# Fitting a minibinder to a MerR-type domain

How does a small helical protein grip a surface where oily and charged side chains sit side by side? That is the problem posed by this site on an HTH MerR-type domain-containing protein from Paenibacillus. Its leucines offer nonpolar surface to bury, but a binder covering them must also accommodate the arginines and aspartates nearby.

Target sequence: MLSYILDGAASLLGLTPLELKQYLQDGDSIRHIAEHQGFSAAQFSEQLLEHISMTLKEAQTSGQITQRRHEDDLQLARQQIERLVDIHEDQEF

Starting minibinder, 71 residues: SKFVKKLVEERKEKALKKAEQLPDPEKREEALYQAEQIAEFLNFLAEVNPEKAGKIVEEMFDEFYEKFFGN

Structure prediction before any mutation:
């Protein structure tokens, strides 16, 4: 799950996963990076979740995961994306 | 950060032991899987923001327990 989220997030931001991790380690936030690219945080989160949903659907269709696993992974991804997007914000979560 | 990763590992192991107690094989398998995924995510957060990761550890495992054990 984590790798799908990081790969998708980096792709949407025009970064490699390594570059994204480095920005985060330097104290930058995905929210700020996304807003600089013209995404609101909500738009970014929704597009990332859609990307993850498509990836999980492909895995289900190919028999790698069950429908139940797909549904549970999507819910988990939604929760992880929310925390990842605001990791360096003032903890208003 | 080494402290936070140790905390994540301890919470993961506790969650795995609790999940093994679930009688429904499908729920048990999913709980075991999700405990692993939560720990992997928190270990990543511990690398990028250890202070925030430490605050989130309990939140994510509390959500896990509510989902699978009804609290």
């Amino acid at each position: 799950m984590l790798s799908y989220i990081l790969d998708g997030a980096a792709s949407l931001l025009g970064l490699t996963p390594l570059e994204l991790k480095q920005y985060l380690q330097d104290g930058d936030s995905i929210r700020h990076i996304a807003e600089h690219q013209g995404f609101s945080a909500a738009q970014f989160s929704e597009q990332l979740l859609e990307h993850i949903s498509m990836t999980l659907k492909e895995a289900q269709t190919s028999g790698q995961i069950t429908q139940r696993r797909h549904e549970d992974d999507l819910q988990l991804a939604r929760q992880q994306i929310e925390r990842l997007v605001d990791i360096h914000e003032d903890q208003e979560f | 950060s080494k402290f936070v990763k140790k905390l994540v590992e301890e919470r993961k192991e506790k969650a795995l032991k609790k999940a093994e107690q679930l009688p429904d094989p499908e729920k048990r398998e999913e709980a075991l899987y999700q405990a692993e995924q939560i720990a992997e995510f928190l270990n990543f957060l511990a690398e990028v923001n250890p202070e925030k990761a430490g605050k989130i550890v309990e939140e994510m495992f509390d959500e896990f327990y509510e989902k699978f054990f009804g609290n």

All structures and binding effects here are computed, not measured.

The binder meets the target mainly through its second and third helices. Each mutant carries a swap in the binder and is compared with the incumbent, the best design so far.

## 1. V48I

Problem: Could V48I weaken the interaction with the target?

Solution: Unlikely; predicted binding stays similar. On binder helix 2, V48 rests against target L24. Isoleucine keeps that contact and also reaches target Q25, I87 and H88. The wider reach brings no clear benefit, so the starting design remains the incumbent.

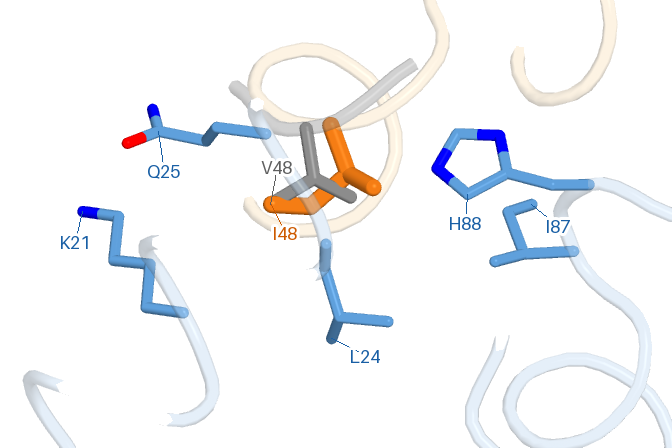
V48I, with the old side chain in gray, the new one in orange, and target K21, L24, Q25, I87 and H88 in blue. Throughout, dashed lines are the polar contacts of just the one model drawn; the text follows the consensus of the predictions, so the two can differ.

## 2. Q37V

Problem: Is complex formation favored or disfavored by Q37V?

Solution: Neither, according to the prediction. Q37, on binder helix 2, hydrogen-bonds to the backbone of target M1 and touches target L76. Valine loses the hydrogen bond but nestles against both residues, perhaps an even trade. The incumbent stays.

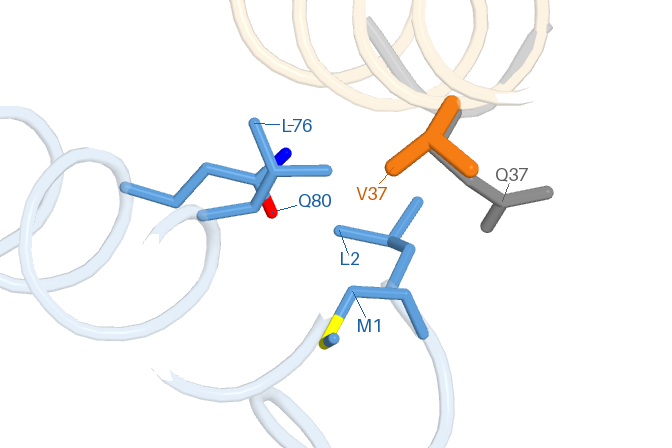
Q37V beside target M1, L2, L76 and Q80.

## 3. E59P

Problem: Is it correct to say that the E59P mutant outperforms the incumbent?

Solution: No; predicted binding is on par. E59, on binder helix 3, forms a salt bridge with target R83. Proline only grazes that arginine, and binder M60 loses contact with it too. These losses have no evident cost, though proline often strains helices. The swap is not kept.

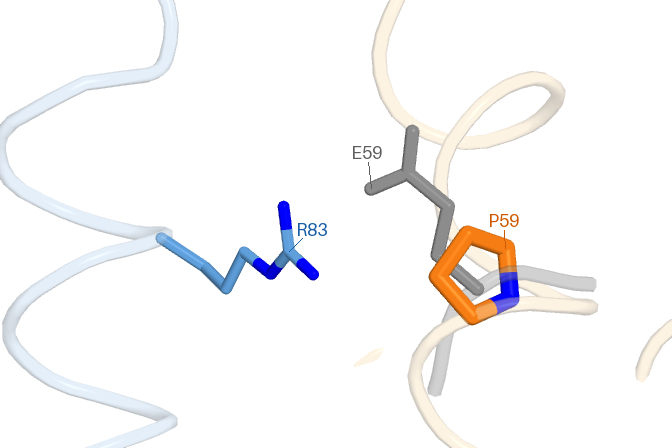
E59P beside target R83.

## 4. E30D

Problem: Would E30D disrupt binding?

Solution: No, modelled binding looks undisturbed. On binder helix 2, E30 pairs with target R69 but sits near the like charges of target D72 and D73. The shorter aspartate forms salt bridges with target R68 and R69, yet remains close to D72. Either acid seems to mix attraction with repulsion, and the incumbent stands.

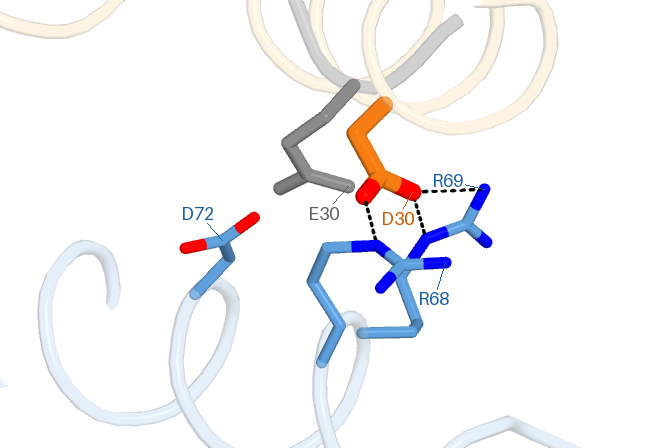
E30D among target R68, R69 and D72.

## 5. E47D

Problem: Could E47D loosen the binder's hold?

Solution: Probably not; affinity is expected to stay similar. Like glutamate, aspartate at this helix 2 position makes a salt bridge to target K21 and a backbone hydrogen bond to target Q25. Binder V48 gains contact with target I87, but the chemistry changes little. E47 stays.

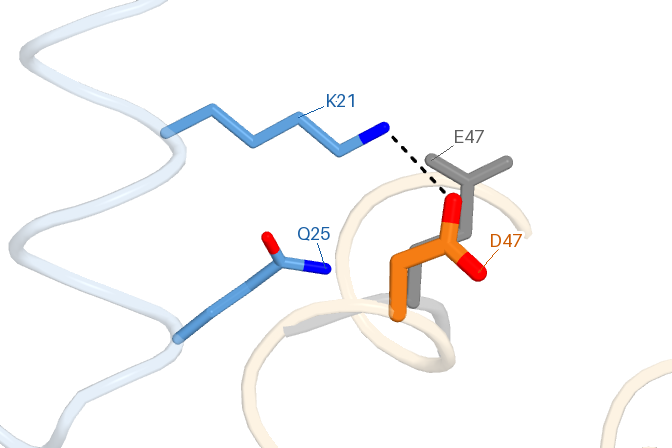
E47D beside target K21 and Q25.

## 6. Q34W

Problem: Is complex formation favored or disfavored by Q34W?

Solution: Favored, the prediction says. Q34, on binder helix 2, hardly reaches target D72, whereas tryptophan lies against target D72, Q75 and L76. Its broad ring probably buries surface that glutamine leaves open. Nearby, binder E30 loses both its salt bridge to target R69 and its unfavorable approach to target D73. This mutant becomes the incumbent.

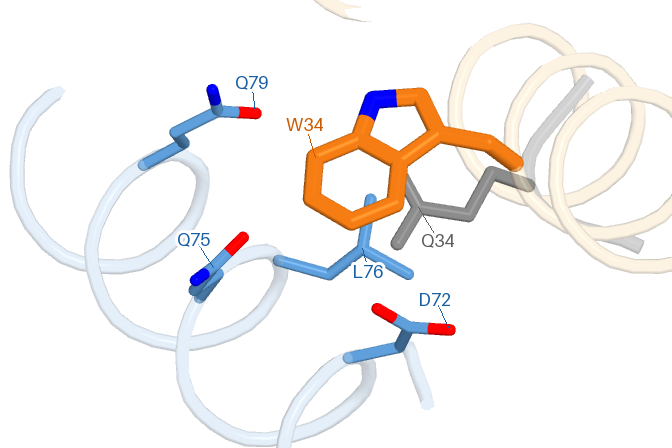
Q34W with target D72, Q75, L76 and Q79.

## 7. E66K

Problem: Does the E66K mutant outperform the incumbent?

Solution: No; their computed binding is comparable. Neither side chain at this helix 3 position makes lasting contact with the target, which may be why reversing the charge matters so little. Binder E63 gains a hydrogen bond to target Q79, but the swap is left behind.

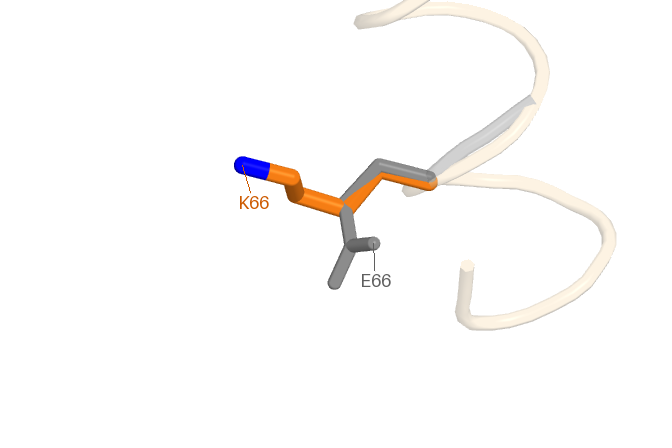
E66K, with no target residue close enough to draw.

## 8. Y33I

Problem: Would Y33I disrupt binding?

Solution: Yes, predicted binding weakens. Y33, on binder helix 2, lies across target R69, D73 and L76 and hydrogen-bonds to D73. Isoleucine retains only the R69 contact, suggesting that tyrosine's reach, its hydroxyl or both matter.

Binder Q37 also loses its hydrogen bond to target M1, and binder E30 its packing against target D72. A salt bridge gained between binder K67 and D72 apparently cannot compensate. Y33 stays.

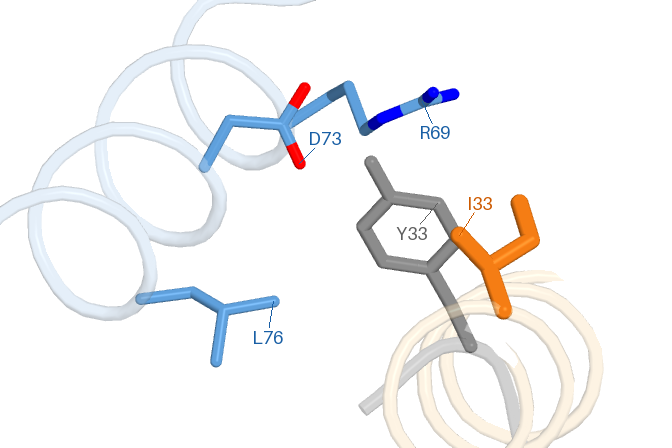
Y33I beside target R69, D73 and L76.

## 9. F44Y

Problem: Could F44Y weaken the interaction?

Solution: Unlikely; its modelled strength stays similar. F44, on binder helix 2, sits among target L2, L6, K21 and L24. Tyrosine keeps all but L24, so the shared aromatic ring seems to preserve enough packing. The incumbent is unchanged.

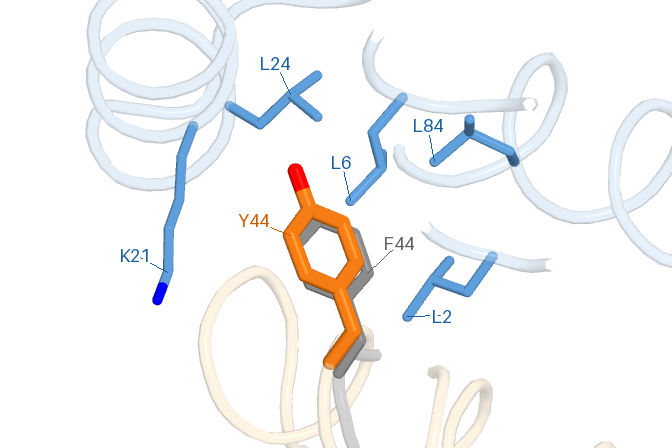
F44Y among target L2, L6, K21, L24 and L84.

## 10. L45V

Problem: Does L45V favor or disfavor complex formation?

Solution: Neither; it is predicted to be unaffected. L45, on binder helix 2, leans on target I87, and the smaller valine does too. Binder V48 gains contact with I87 while binder N49 stops packing against it, so coverage of that residue may simply be redistributed. L45 stays.

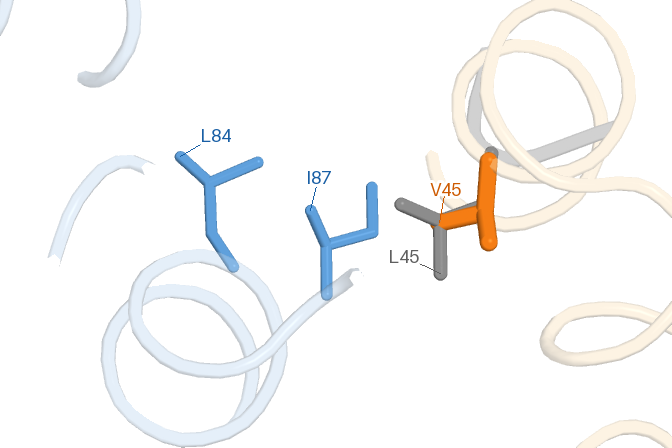
L45V beside target L84 and I87.

## 11. K55Y

Problem: Is it fair to say that the K55Y mutant beats the incumbent?

Solution: No; predicted binding is level. K55, on binder helix 3, only brushes target D90, and tyrosine finds no stable partner. Binder I56 loses contact with target R83 without evident cost. An aromatic ring apparently adds little with nothing to rest on, and the incumbent holds.

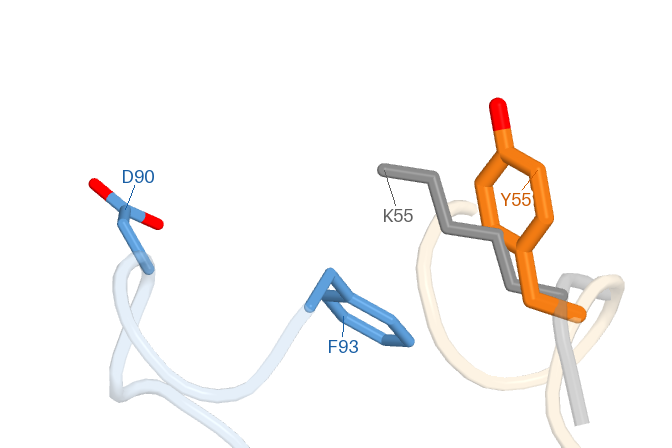
K55Y with target D90 and F93.

## 12. E47I

Problem: Would E47I disrupt binding?

Solution: No, binding looks undisturbed in the model. Isoleucine gives up the salt bridge to target K21 and touches target Q25 instead. Binder F41 picks up target L2, and binder V48 picks up target I87 and H88. The added packing may offset the lost charge pair. The swap is not adopted.

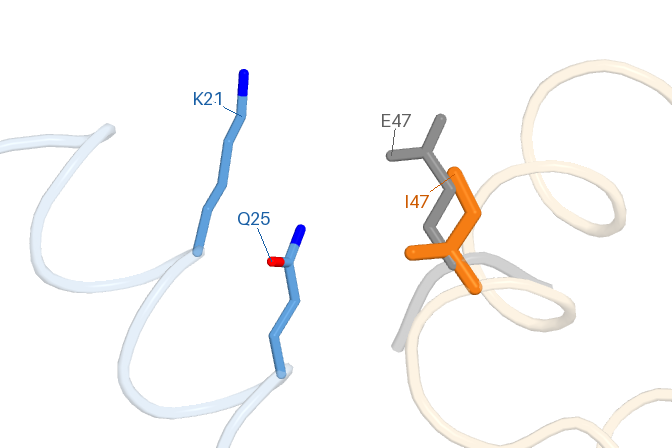
E47I beside target K21 and Q25.

## 13. L45W

Problem: Could L45W weaken the interaction?

Solution: Yes, and the predicted loss is large. Tryptophan contacts target L84 in place of I87. In the adjoining binder loop, N49 loses its packing against I87 and its hydrogen bond to that residue's backbone, while binder F44 loses target K21.

New contacts from binder Q37 to target Q80 and binder F41 to target L2 do not rescue it. Since valine is tolerated here, excess bulk is the likely cause. The incumbent keeps L45.

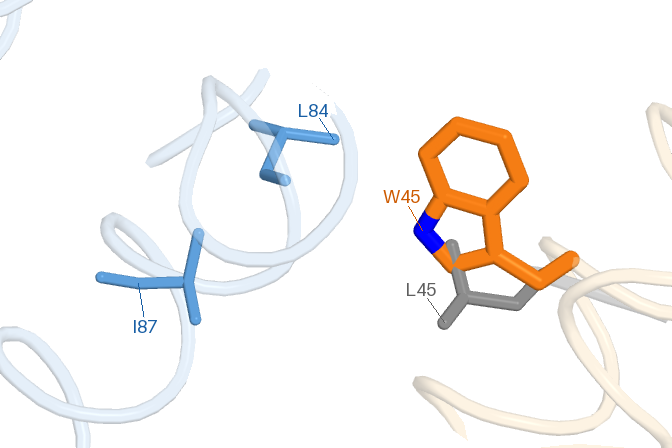
L45W beside target L84 and I87.

## 14. E30R

Problem: Is complex formation favored or disfavored by E30R?

Solution: It is predicted to be favored. In the incumbent, E30 holds a negative charge against target D72. Arginine turns that repulsion into a salt bridge, which plausibly explains why it helps where aspartate does not.

There are costs: the arginine lies against the like-charged target R68, and binder E26 loses its salt bridge to R68. Even so, this mutant, which also carries Q34W, becomes the incumbent.

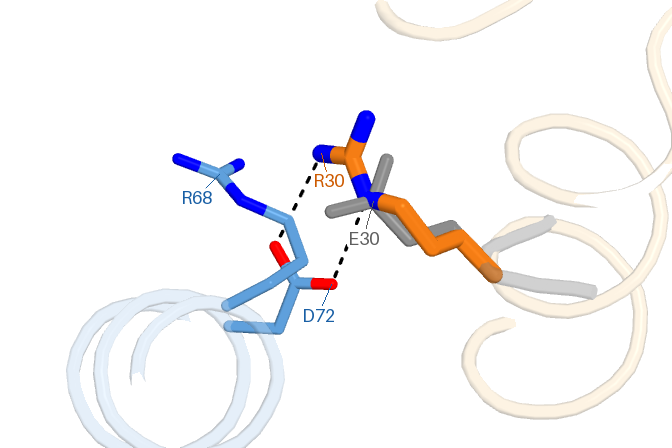
E30R beside target R68 and D72.

## 15. I56G

Problem: Does the I56G mutant outperform the incumbent?

Solution: No; computed binding is on par. I56, on binder helix 3, presses against target R83, which glycine scarcely reaches. Helix 2 contacts also shift: binder F44 loses target L24 and L84, binder V48 trades target Q25 for I87, and binder E47 gains contacts with target K21 and Q25. These changes may cancel out, and I56 stays.

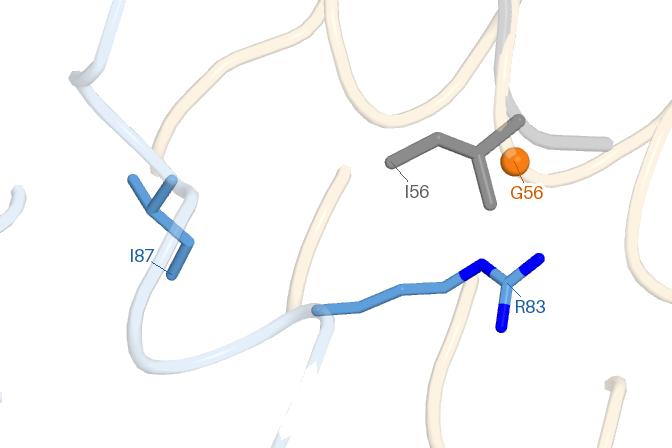
I56G with target R83 and I87.

## 16. K52H

Problem: Would K52H disrupt binding?

Solution: No, predicted binding holds steady. Lysine and histidine at this helix 3 position both rest on target I87, which may be enough. Binder F44 loses target L84, and binder N49 its hydrogen bond to the I87 backbone, with no clear penalty. The incumbent stays.

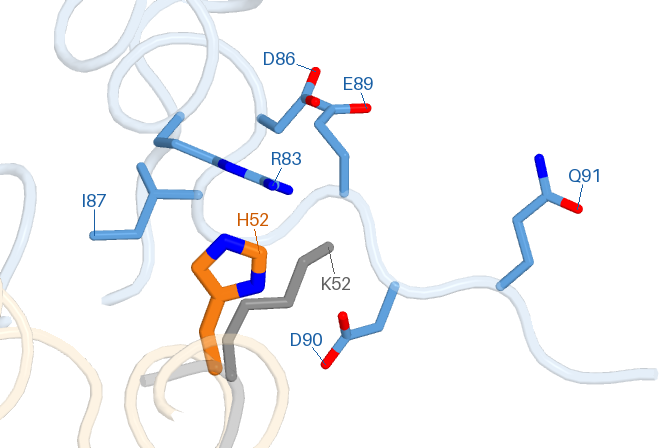
K52H with target R83, D86, I87, E89, D90 and Q91.

## What this target wants

The best design carries Q34W and E30R. It is predicted to bind far better than the starting design, and its interface is modelled with confidence.

Final sequence: SKFVKKLVEERKEKALKKAEQLPDPEKRERALYWAEQIAEFLNFLAEVNPEKAGKIVEEMFDEFYEKFFGN

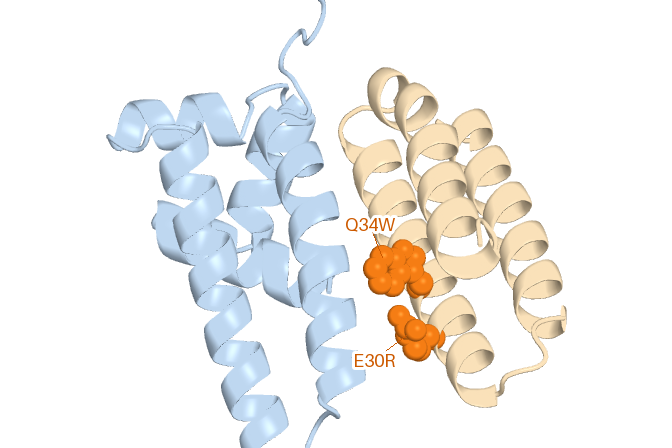
The final complex, with the target in pale blue, the binder in pale orange, and the side chains introduced by E30R and Q34W as orange spheres.

Binder helix 2 carries most of the interface. The predictions favor arginine over an acid at position 30, facing target D72. They also favor tyrosine at 33, hydrogen-bonded to target D73, and a broad aromatic ring at 34, covering target D72, Q75 and L76.

Farther along, binder F41, F44, L45 and V48 cover a largely nonpolar patch including target L2, L6, L24, L84 and I87. Either phenylalanine or tyrosine serves at 44, and modest aliphatic side chains suit 45 and 48. Binder F41 and N49 look well placed, though no swap tests them directly. Binder positions 37 and 47, and those tried on helix 3, tolerate their swaps without gaining from them.

The predictions argue against keeping a negative charge at binder position 30, trading the tyrosine at 33 for a shorter aliphatic side chain and, above all, crowding position 45 with something as bulky as tryptophan.